Engineer: The target is a GH36 C-terminal domain-containing protein from Lactiplantibacillus, possibly just one domain of it: MIKYQQLKSTFIKAHFYRLPTTRHVVAWLLVTADKKQAICCYLNGLNSAVKTQHPLPLHYLDAELTYSDSSGNSYTGHQLNTMGIPLKPTNADFTSQLIYLRQS

The starting antibody Fv is: VH: EVQLVESGGGLVQPGGSLRLSCAASGYSISNYNTNWVRQAPGKGLEWVGRIAIYPGQIQYSGKFKGRFTISADTSKNTAYLQMNSLRAEDTAVYYCARREYINDEYDYVWGQGTLVTVSS VL: DIQMTQSPSSLSASVGDRVTITCRSSQSLLFGDGNNFLEWYQQKPGKAPKLLIYKASTLESGVPSRFSGSGSGTDFTLTISSLQPEDFATYYCFQMWDKSATFGQGTKVEIK

Predicted structure:
């Protein structure tokens, strides 16, 4: 509840993007106007037999900035836009991840 | 189930080199960050650095950049800490740890540690 | 670099006492998602550290409820509401901001 209100105030005017993905994944990106903060959300749908996850290109970040996630991982915007954010493997259908990124 | 086991510690002379190994089991190191943390006898914990195999990023505490090198071999599911130009103050127990923030929870595992003694 | 300062460096207490350890960071650990990314670890002699608290106030699974964390921004507190014999250990706060990570210097808790 409190976390939602703080995220809401930061992202209320953010740009929303549906990300290109494979047919087994649906993903979105919220990016603040200054591109200094972003939220990536993805959802694995009902899988086929293949459970391999690929990095998810984010496309809309500032290529010249460096971003950090809540695990302390650091990426350039160029890496995130082209190579993508790593997705953790899962053996369950209908799982989701939410990844908060901020300029570091 | 999920385990990290450090090895390669021992006695080494000042100026020498040593490579520590962190063997992972129960998961693939390709999917997680591996951290190195050390603790000198009677002292506190000190972060050395970490490797994120994707996107191939390695970070170091500024104290160790240039003397210590972190690497990994995914075919052996093992991370490494190469320590060069060792000094007496590098005497410590060295831990490896997996630490990730996944789905609003921390997911972490520590190894048991391996002792490195640097003395004449 | 973010400095992490713990207080006190050591303390001695009796079983059943309430114990409070503080940690101050040189920069805010409050992130835009509303979380404070500050962890508390317990370490017993000869053992690897054990996570007690993450995100400043969230209790790790399997950790007794007598442990609690509080604080936001730069000032954080670990509380043991009723100290037990198995709680003598050294406690560390920890942050991993961006490209670096820092432990506090540690607080040794001794039980009389």
């Amino acid at each position: 509840m409190i976390k939602y209100q703080q995220l809401k105030s930061t992202f209320i005017k953010a740009h929303f993007y549906r990300l290109p993905t494979t047919r087994h994944v649906v993903a979105w990106l919220l990016v603040t106007a200054d591109k200094k903060q972003a939220i990536c959300c993805y959802l694995n749908g009902l899988n086929s037999a293949v459970k391999t996850q690929h990095p998810l290109p984010l496309h809309y970040l500032d290529a010249e900035l460096t971003y950090s996630d809540s695990s302390g991982n650091s990426y350039t915007g160029h890496q995130l836009n082209t190579m993508g954010i790593p997705l953790k493997p899962t053996n369950a259908d209908f799982t989701s991840q939410l990844i908060y990124l901020r300029q570091s | 189930e999920v385990q990290l086991v450090e090895s390669g510690g021992g006695l080494v002379q000042p100026g020498g080199s040593l490579r520590l190994s962190c063997a992972a089991s129960g998961y693939s190191i390709s999917n997680y960050n591996t951290n190195w943390v050390r603790q000198a006898p009677g002292k506190g914990l000190e972060w050395v650095g970490r490797i994120a195999i994707y996107p191939g990023q390695i970070q170091y505490s500024g104290k160790f950049k240039g003397r210590f090198t972190i690497s990994a071999d995914t075919s052996k599911n093992t991370a490494y800490l190469q320590m060069n130009s060792l000094r007496a103050e590098d005497t410590a127990v060295y831990y490896c740890a997996r630490r990730e923030y996944i789905n609003d929870e921390y997911d972490y595992v520590w190894g048991q540690g391996t002792l490195v003694t640097v003395s004449s | 670099d973010i400095q992490m300062t713990q207080s006190p460096s050591s303390l001695s207490a009796s079983v059943g006492d309430r114990v409070t350890i503080t940690c101050r960071s040189s920069q805010s650990l409050l992130f835009g998602d509303g979380n404070n990314f500050l962890e508390w670890y317990q370490q017993k002699p000869g053992k690897a550290p054990k996570l007690l608290i993450y995100k400043a106030s969230t209790l790790e699974s399997g950790v007794p409820s007598r442990f609690s964390g509080s604080g936001s921004g730069t000032d954080f507190t670990l509380t043991i509401s009723s100290l037990q014999p198995e709680d003598f250990a050294t406690y560390y706060c920890f942050q991993m901001w961006d490209k670096s990570a820092t432990f506090g210097q540690g607080t040794k808790v001794e039980i009389k």

Analyst: All structures here are computed, and their effects on binding are predicted rather than measured.

Engineer: Numbering is sequential along each chain, with H: and L: marking the antibody's heavy and light chains; unprefixed residues are the target's. In CDR-H2, H:Tyr54 lies against Pro55, Met83, Gly84 and Pro86, hydrogen-bonding to the backbone of Met83 and Gly84. In CDR-L3, L:Asp98 hydrogen-bonds to Ser68 and Ser104. Would you expect H:p.Tyr54His/L:p.Asp98Arg to destabilise the complex?

Analyst: Yes, it is likely destabilised, so the start remains the running best. No reliable pose emerges. A smaller, more polar ring may cover that largely nonpolar patch poorly, though the charge reversal could also be responsible.

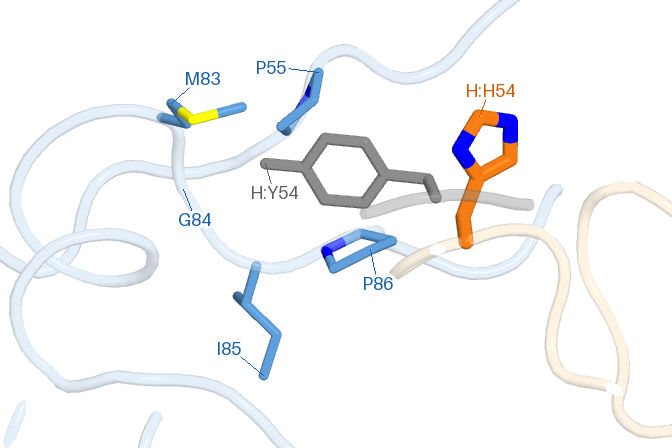
H:p.Tyr54His near Pro55, Met83 and Pro86, with the old side chain gray, the new one orange and target residues blue. The close-ups each come from a single predicted structure, whose polar contacts are dashed; the description keeps to bonds found in a majority of the models.

Engineer: In CDR-H1, H:Asn31 touches Pro89, and its backbone hydrogen-bonds to Lys88. In CDR-H2, H:Arg50 rests on Gly72 and bonds to its backbone. Does H:p.Asn31Met/H:p.Arg50Asp help or hurt?

Analyst: It is predicted to hurt, and the placement is uncertain. Aspartate cannot donate arginine's hydrogen bond to a backbone carbonyl, which may contribute.

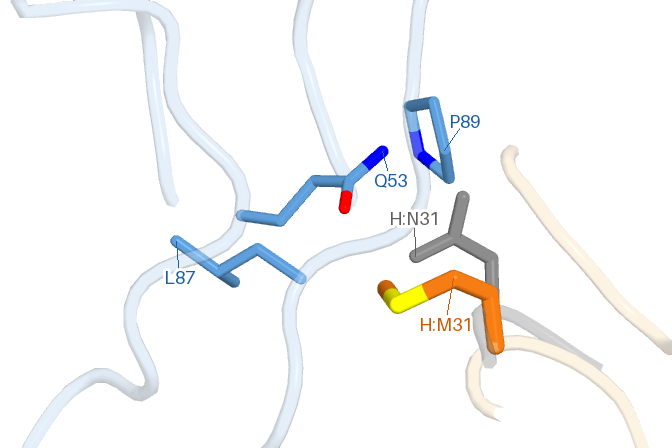
H:p.Asn31Met beside Gln53, Leu87 and Pro89.

Engineer: H:Ile102 in CDR-H3 leans on Lys88, and L:Met96 in CDR-L3 on Gly72. Would H:p.Ile102Gln/L:p.Met96Tyr outcompete the running best?

Analyst: No, plausibly it would lose. Without a dependable pose, I can only suggest that glutamine suits lysine's hydrocarbon stem less well, or that tyrosine crowds Gly72.

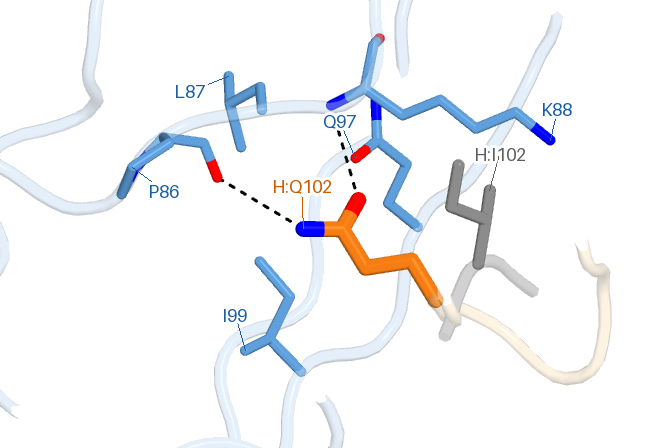
H:p.Ile102Gln near Pro86, Lys88 and Gln97.

Engineer: Near H:Arg50 and its Gly72 contact, H:Ala52 grazes Asn73. Pick the word for H:p.Arg50Ser/H:p.Ala52Asn binding: stronger or weaker?

Analyst: Weaker, by prediction, with the pose unresolved. Serine probably cannot reach the backbone that arginine holds, but the asparagine's share is unknown.

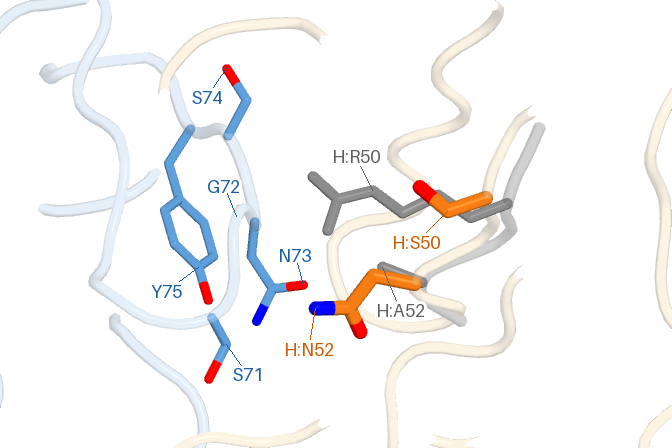
H:p.Arg50Ser/H:p.Ala52Asn beside Ser71, Gly72 and Asn73.

Engineer: In CDR-H3, H:Tyr101 covers Ser70 and Ser71, its backbone bonding to Ser71. Does changing it along with H:Tyr54, on the Met83 patch, in H:p.Tyr54Phe/H:p.Tyr101Trp make a weaker binder?

Analyst: Yes, weaker is the prediction, and no trustworthy pose appears. Phenylalanine lacks the hydroxyl for bonding to the target backbone, and tryptophan may be too bulky.

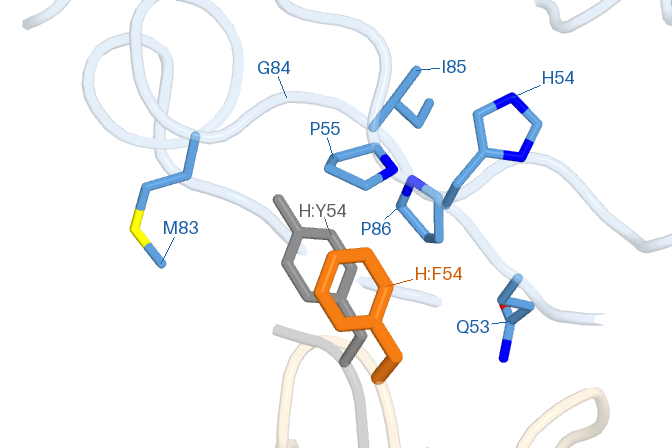
H:p.Tyr54Phe near Pro55, Met83, Gly84 and Pro86.

Engineer: In CDR-L3, L:Trp97 sits against Arg102, next to L:Asp98 with its bonds to Ser68 and Ser104. Up, down or flat: how does L:p.Trp97Ser/L:p.Asp98Ser affect binding?

Analyst: Up, as modelled, making this the running best. L:Ser97 only brushes Gly72, while L:Ser98 keeps the Ser68 bond. H:Glu100 gains packing on Lys88, and H:Arg50 loses its packing on Gly72. The contacts don't explain the gain; smaller residues may let the loop settle.

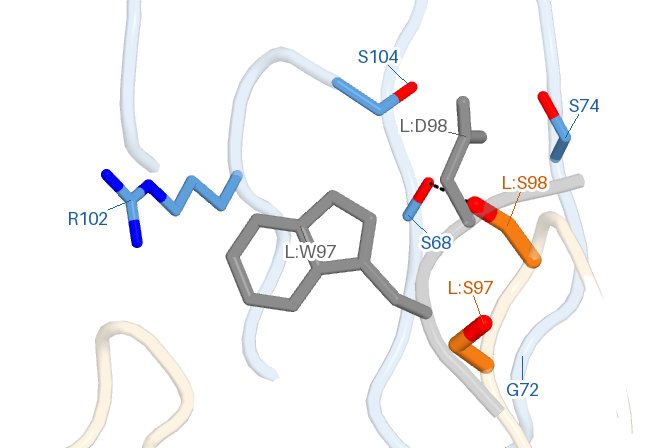
L:p.Trp97Ser/L:p.Asp98Ser near Ser68, Gly72, Arg102 and Ser104.

Engineer: In CDR-H3, H:Asn103 now touches Gln97 and bonds to the Ser96 backbone, while H:Tyr101 still covers Ser70 and Ser71. Would you expect H:p.Tyr101Phe/H:p.Asn103Gln to destabilise the complex?

Analyst: Yes, likely so, and the serine design stays ahead. The pose is unclear. A longer amide might overshoot the target strand, or the missing hydroxyl might matter.

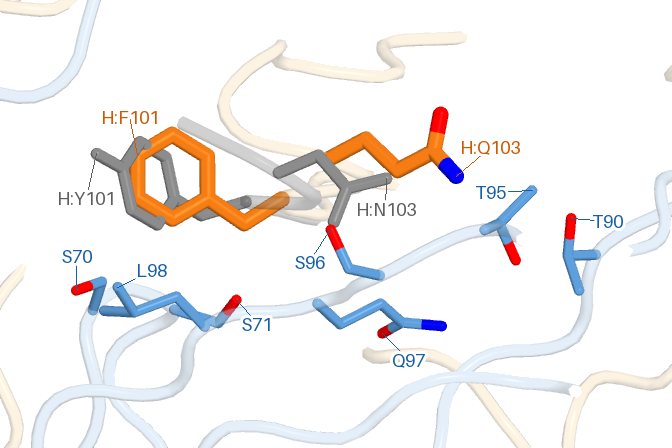
H:p.Tyr101Phe/H:p.Asn103Gln near Ser70, Ser71, Ser96 and Gln97.

Engineer: In CDR-L1, L:Asp33 contacts Tyr100, and L:Gly34 skims Lys3 and Gln6 on a helix. Does L:p.Asp33Asn/L:p.Gly34Ser help or hurt?

Analyst: It hurts in the prediction, which gives no firm pose. The loop may need the negative charge or glycine's flexibility.

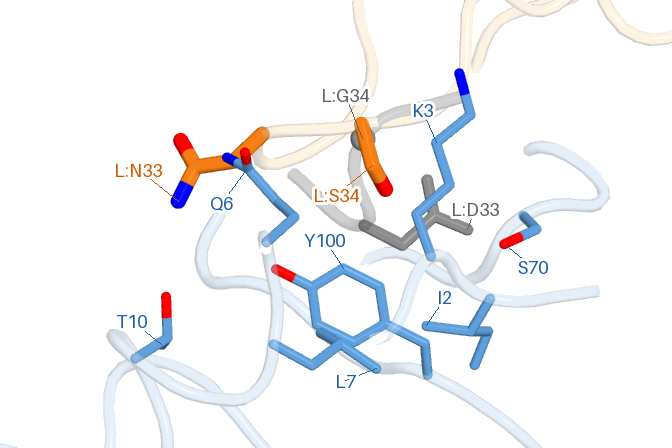
L:p.Asp33Asn/L:p.Gly34Ser laid onto the earlier pose, near Lys3, Gln6 and Tyr100.

Engineer: Also in CDR-L1, L:Phe31 lies against Tyr100, and L:Phe37 against Ser70. Would L:p.Phe31Tyr/L:p.Phe37Pro outcompete the running best?

Analyst: Yes, plausibly it would, and both mutations carry forward. L:Tyr31 contacts Tyr100 and Arg102, hydrogen-bonding to the latter, while L:Pro37 makes no lasting contact. H:Asn103 gains a bond to the Leu98 backbone. A ring with a polar tip may suit this aromatic and charged surface, though proline could help by shaping the loop.

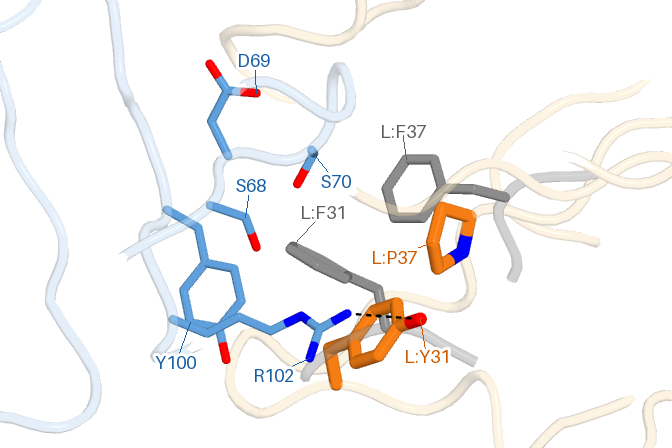
L:p.Phe31Tyr/L:p.Phe37Pro near Ser70, Tyr100 and Arg102.

Engineer: H:Ala52 hardly reaches Asn73, and L:Ser97 just brushes Gly72 and Arg102. Is H:p.Ala52Ser/L:p.Ser97Ala binding stronger or weaker?

Analyst: Stronger, as computed, so it becomes the running best. H:Ser52 hydrogen-bonds to Asn73, and the L:Ala97 backbone to Arg102. H:Glu100 also gains a bond to Asn73, while H:Arg50 loses its own, and H:Gln57 loses one to the Ser74 backbone. A compact hydroxyl seems to suit Asn73, but neither mutation is isolated.

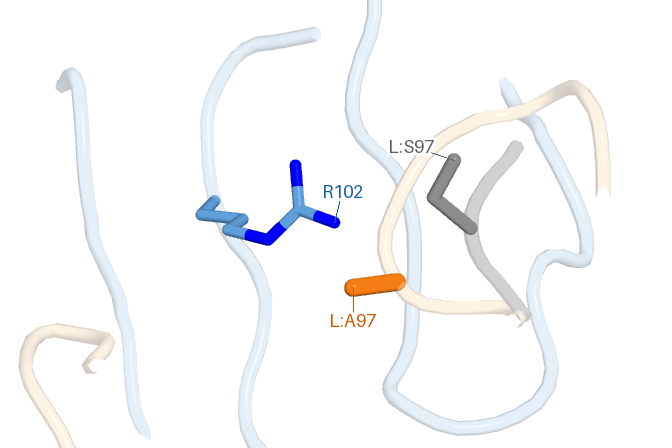
L:p.Ser97Ala beside Arg102.

Engineer: H:Arg99 in CDR-H3 now only grazes Ser71, and L:Ala97 has that backbone bond to Arg102. Does H:p.Arg99Phe/L:p.Ala97Ser make a weaker binder?

Analyst: No, a stronger one by prediction, and it takes over as the running best. H:Phe99 has no persistent target contact, and L:Ser97 keeps the backbone bond. H:Arg50 and H:Gln57 gain bonds to the backbones of Ser71 and Ser74 respectively, while H:Glu100 releases Asn73. Any benefit is probably indirect, perhaps through loop packing.

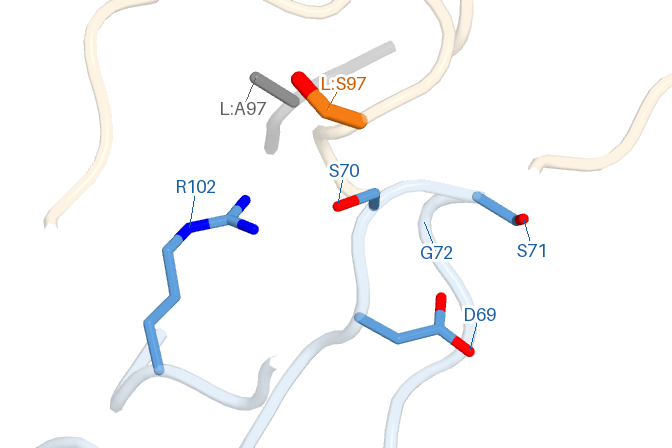
L:p.Ala97Ser near Ser71, Gly72 and Arg102.

Engineer: H:Asp104 in CDR-H3 forms a salt bridge with Lys3, and L:Asp33 touches Tyr100. Up, down or flat for H:p.Asp104Glu/L:p.Asp33Tyr?

Analyst: Sharply down in the prediction, so neither is kept. The antibody adopts a different pose, with H:Glu104 skimming Thr22 and His54, and L:Tyr33 lying along Pro86 to Pro89. The Lys3 bridge is gone, suggesting that the original fit depends on one or both short acids.

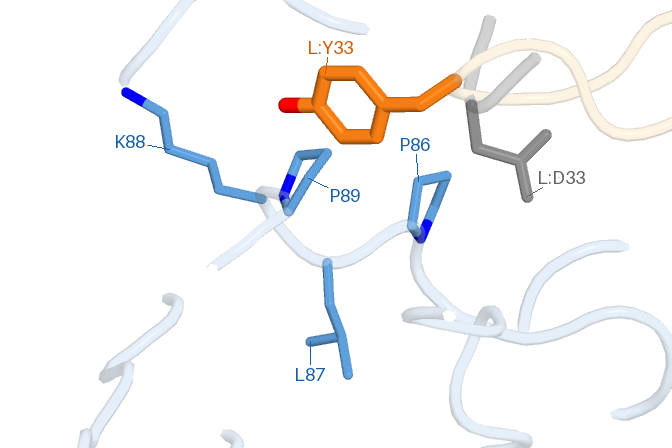
L:p.Asp33Tyr near Pro86, Leu87, Lys88 and Pro89, with the old binder laid onto the new pose.

Engineer: In CDR-L1, L:Tyr31 rests on Tyr100 and Arg102, while L:Asn35 touches and hydrogen-bonds to Lys3. Would you expect L:p.Tyr31Phe/L:p.Asn35Glu to destabilise the complex?

Analyst: Yes, it is likely destabilised. L:Phe31 contacts Asp69, Ser70 and Tyr100 but leaves Arg102. L:Glu35 touches Lys3 without a hydrogen bond or salt bridge, despite its opposite charge. H:Glu100 regains Asn73, but H:Ser52 loses that bond and H:Arg50 its Ser71 bond. These lost polar contacts may explain the decline.

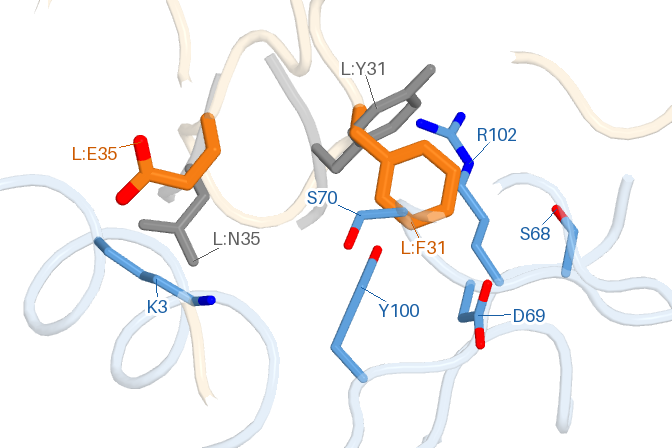
L:p.Tyr31Phe/L:p.Asn35Glu near Lys3, Ser70, Tyr100 and Arg102.

Engineer: H:Arg50 now bonds to the backbones of Ser71 and Gly72 and packs against Gly72. L:Gly34 still skims Lys3 and Gln6. Does H:p.Arg50Leu/L:p.Gly34Ser help or hurt?

Analyst: It is predicted to hurt badly, leaving no credible pose. Leucine's side chain cannot hydrogen-bond, and every replacement of H:Arg50 has lost. However, each came with a second mutation, and L:Ser34 was in an earlier losing design too.

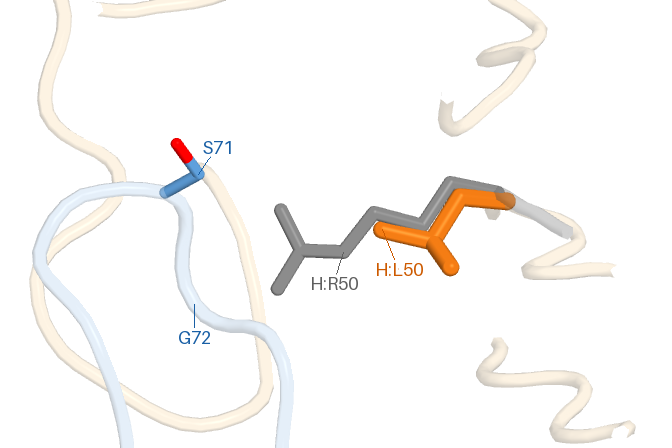
H:p.Arg50Leu laid onto the earlier pose, beside Ser71 and Gly72.

Engineer: The backbone of L:Gly32 in CDR-L1 bonds to Thr10 and Tyr100, and L:Asn35 holds Lys3. Would L:p.Gly32Leu/L:p.Asn35Tyr outcompete the running best?

Analyst: No, plausibly it would lose. The pose shifts: L:Leu32 meets Lys36 and Gln37, while L:Tyr35 contacts Ser70 and Arg102 and bonds to the Ser70 backbone. L:Asp33 gains a salt bridge with Arg102, but H:Arg50 loses its hold on Ser71 and Gly72. The added bulk probably pushes the antibody out of register.

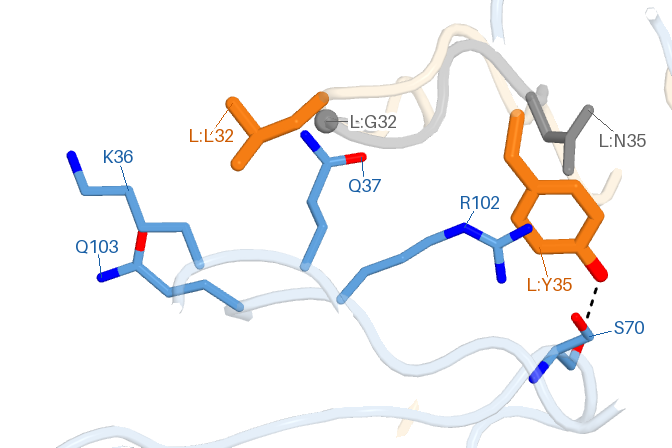
L:p.Gly32Leu/L:p.Asn35Tyr near Lys36, Gln37, Ser70 and Arg102, with the old binder laid onto the new pose.

Engineer: H:Asn103 touches Gln97 and bonds to the backbones of Ser96 and Leu98. The L:Ser97 backbone bonds to Arg102. Is H:p.Asn103Asp/L:p.Ser97Trp binding stronger or weaker?

Analyst: Weaker, as modelled, so the running best stands. H:Asp103 keeps Gln97 and Leu98 and still bonds to Ser96, though no longer to its backbone. L:Trp97 retains the Arg102 bond, packs against Ser70, Tyr100 and Arg102, and bonds to the Ser70 backbone. Yet L:Met96 loses a backbone-to-backbone bond with Gly72. Tryptophan may displace the loop, or the new charge may be costly.

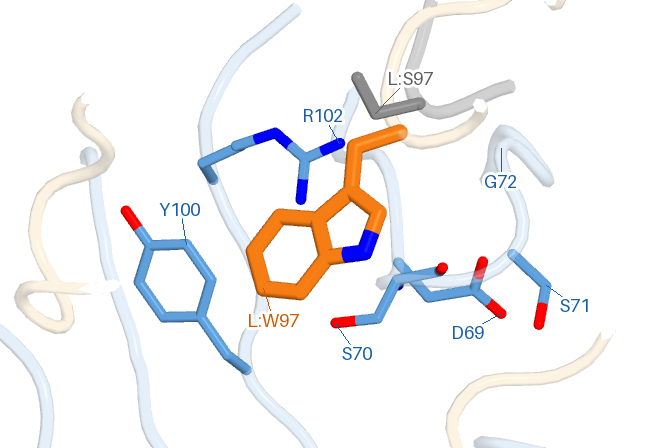
L:p.Ser97Trp near Ser70, Gly72, Tyr100 and Arg102.

Engineer: Which design is best overall?

Analyst: The one carrying H:p.Ala52Ser/H:p.Arg99Phe/L:p.Phe31Tyr/L:p.Phe37Pro/L:p.Trp97Ser/L:p.Asp98Ser. It is predicted to bind far better than the start, with a confidently modelled interface: VH: EVQLVESGGGLVQPGGSLRLSCAASGYSISNYNTNWVRQAPGKGLEWVGRISIYPGQIQYSGKFKGRFTISADTSKNTAYLQMNSLRAEDTAVYYCARFEYINDEYDYVWGQGTLVTVSS VL: DIQMTQSPSSLSASVGDRVTITCRSSQSLLYGDGNNPLEWYQQKPGKAPKLLIYKASTLESGVPSRFSGSGSGTDFTLTISSLQPEDFATYYCFQMSSKSATFGQGTKVEIK

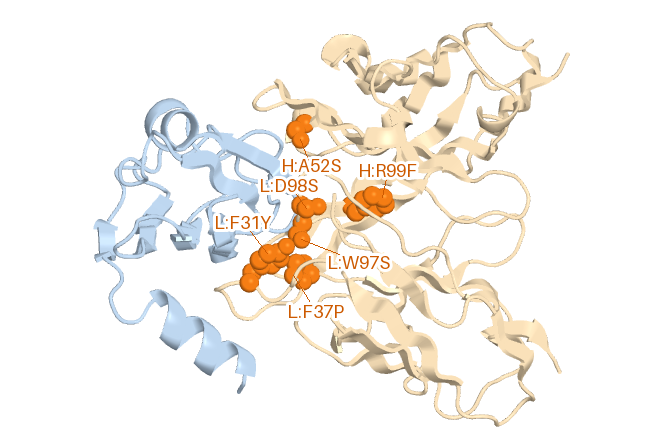
The whole final complex, with the target pale blue, the binder pale orange and side chains that differ from the start as orange spheres.

Engineer: What does this target want from a binder?

Analyst: The predictions favor hydrogen bonding along Ser70 to Ser74: long, donating H:Arg50, compact H:Ser52, the amides H:Asn33, H:Gln57 and H:Gln59, and the backbones of H:Tyr101 and L:Met96. They favor tyrosines at H:54, over Pro55, Met83 and Pro86, and at L:31, against Tyr100 and Arg102. The acids H:Glu100 and H:Asp104 pair with Lys88 and Lys3, and nonpolar H:Ile102 leans on Lys88. Short amides suit H:103 beside the Ser96 to Leu98 strand and L:35 beside Lys3, while small residues suit L:97 and L:98.

They argue against replacing H:Arg50 or H:Tyr54, enlarging the CDR-L1 glycines, or putting bulky rings at L:33, L:35 or L:97, even when that creates new contacts. Since every design changed two residues, each single-position preference remains an inference.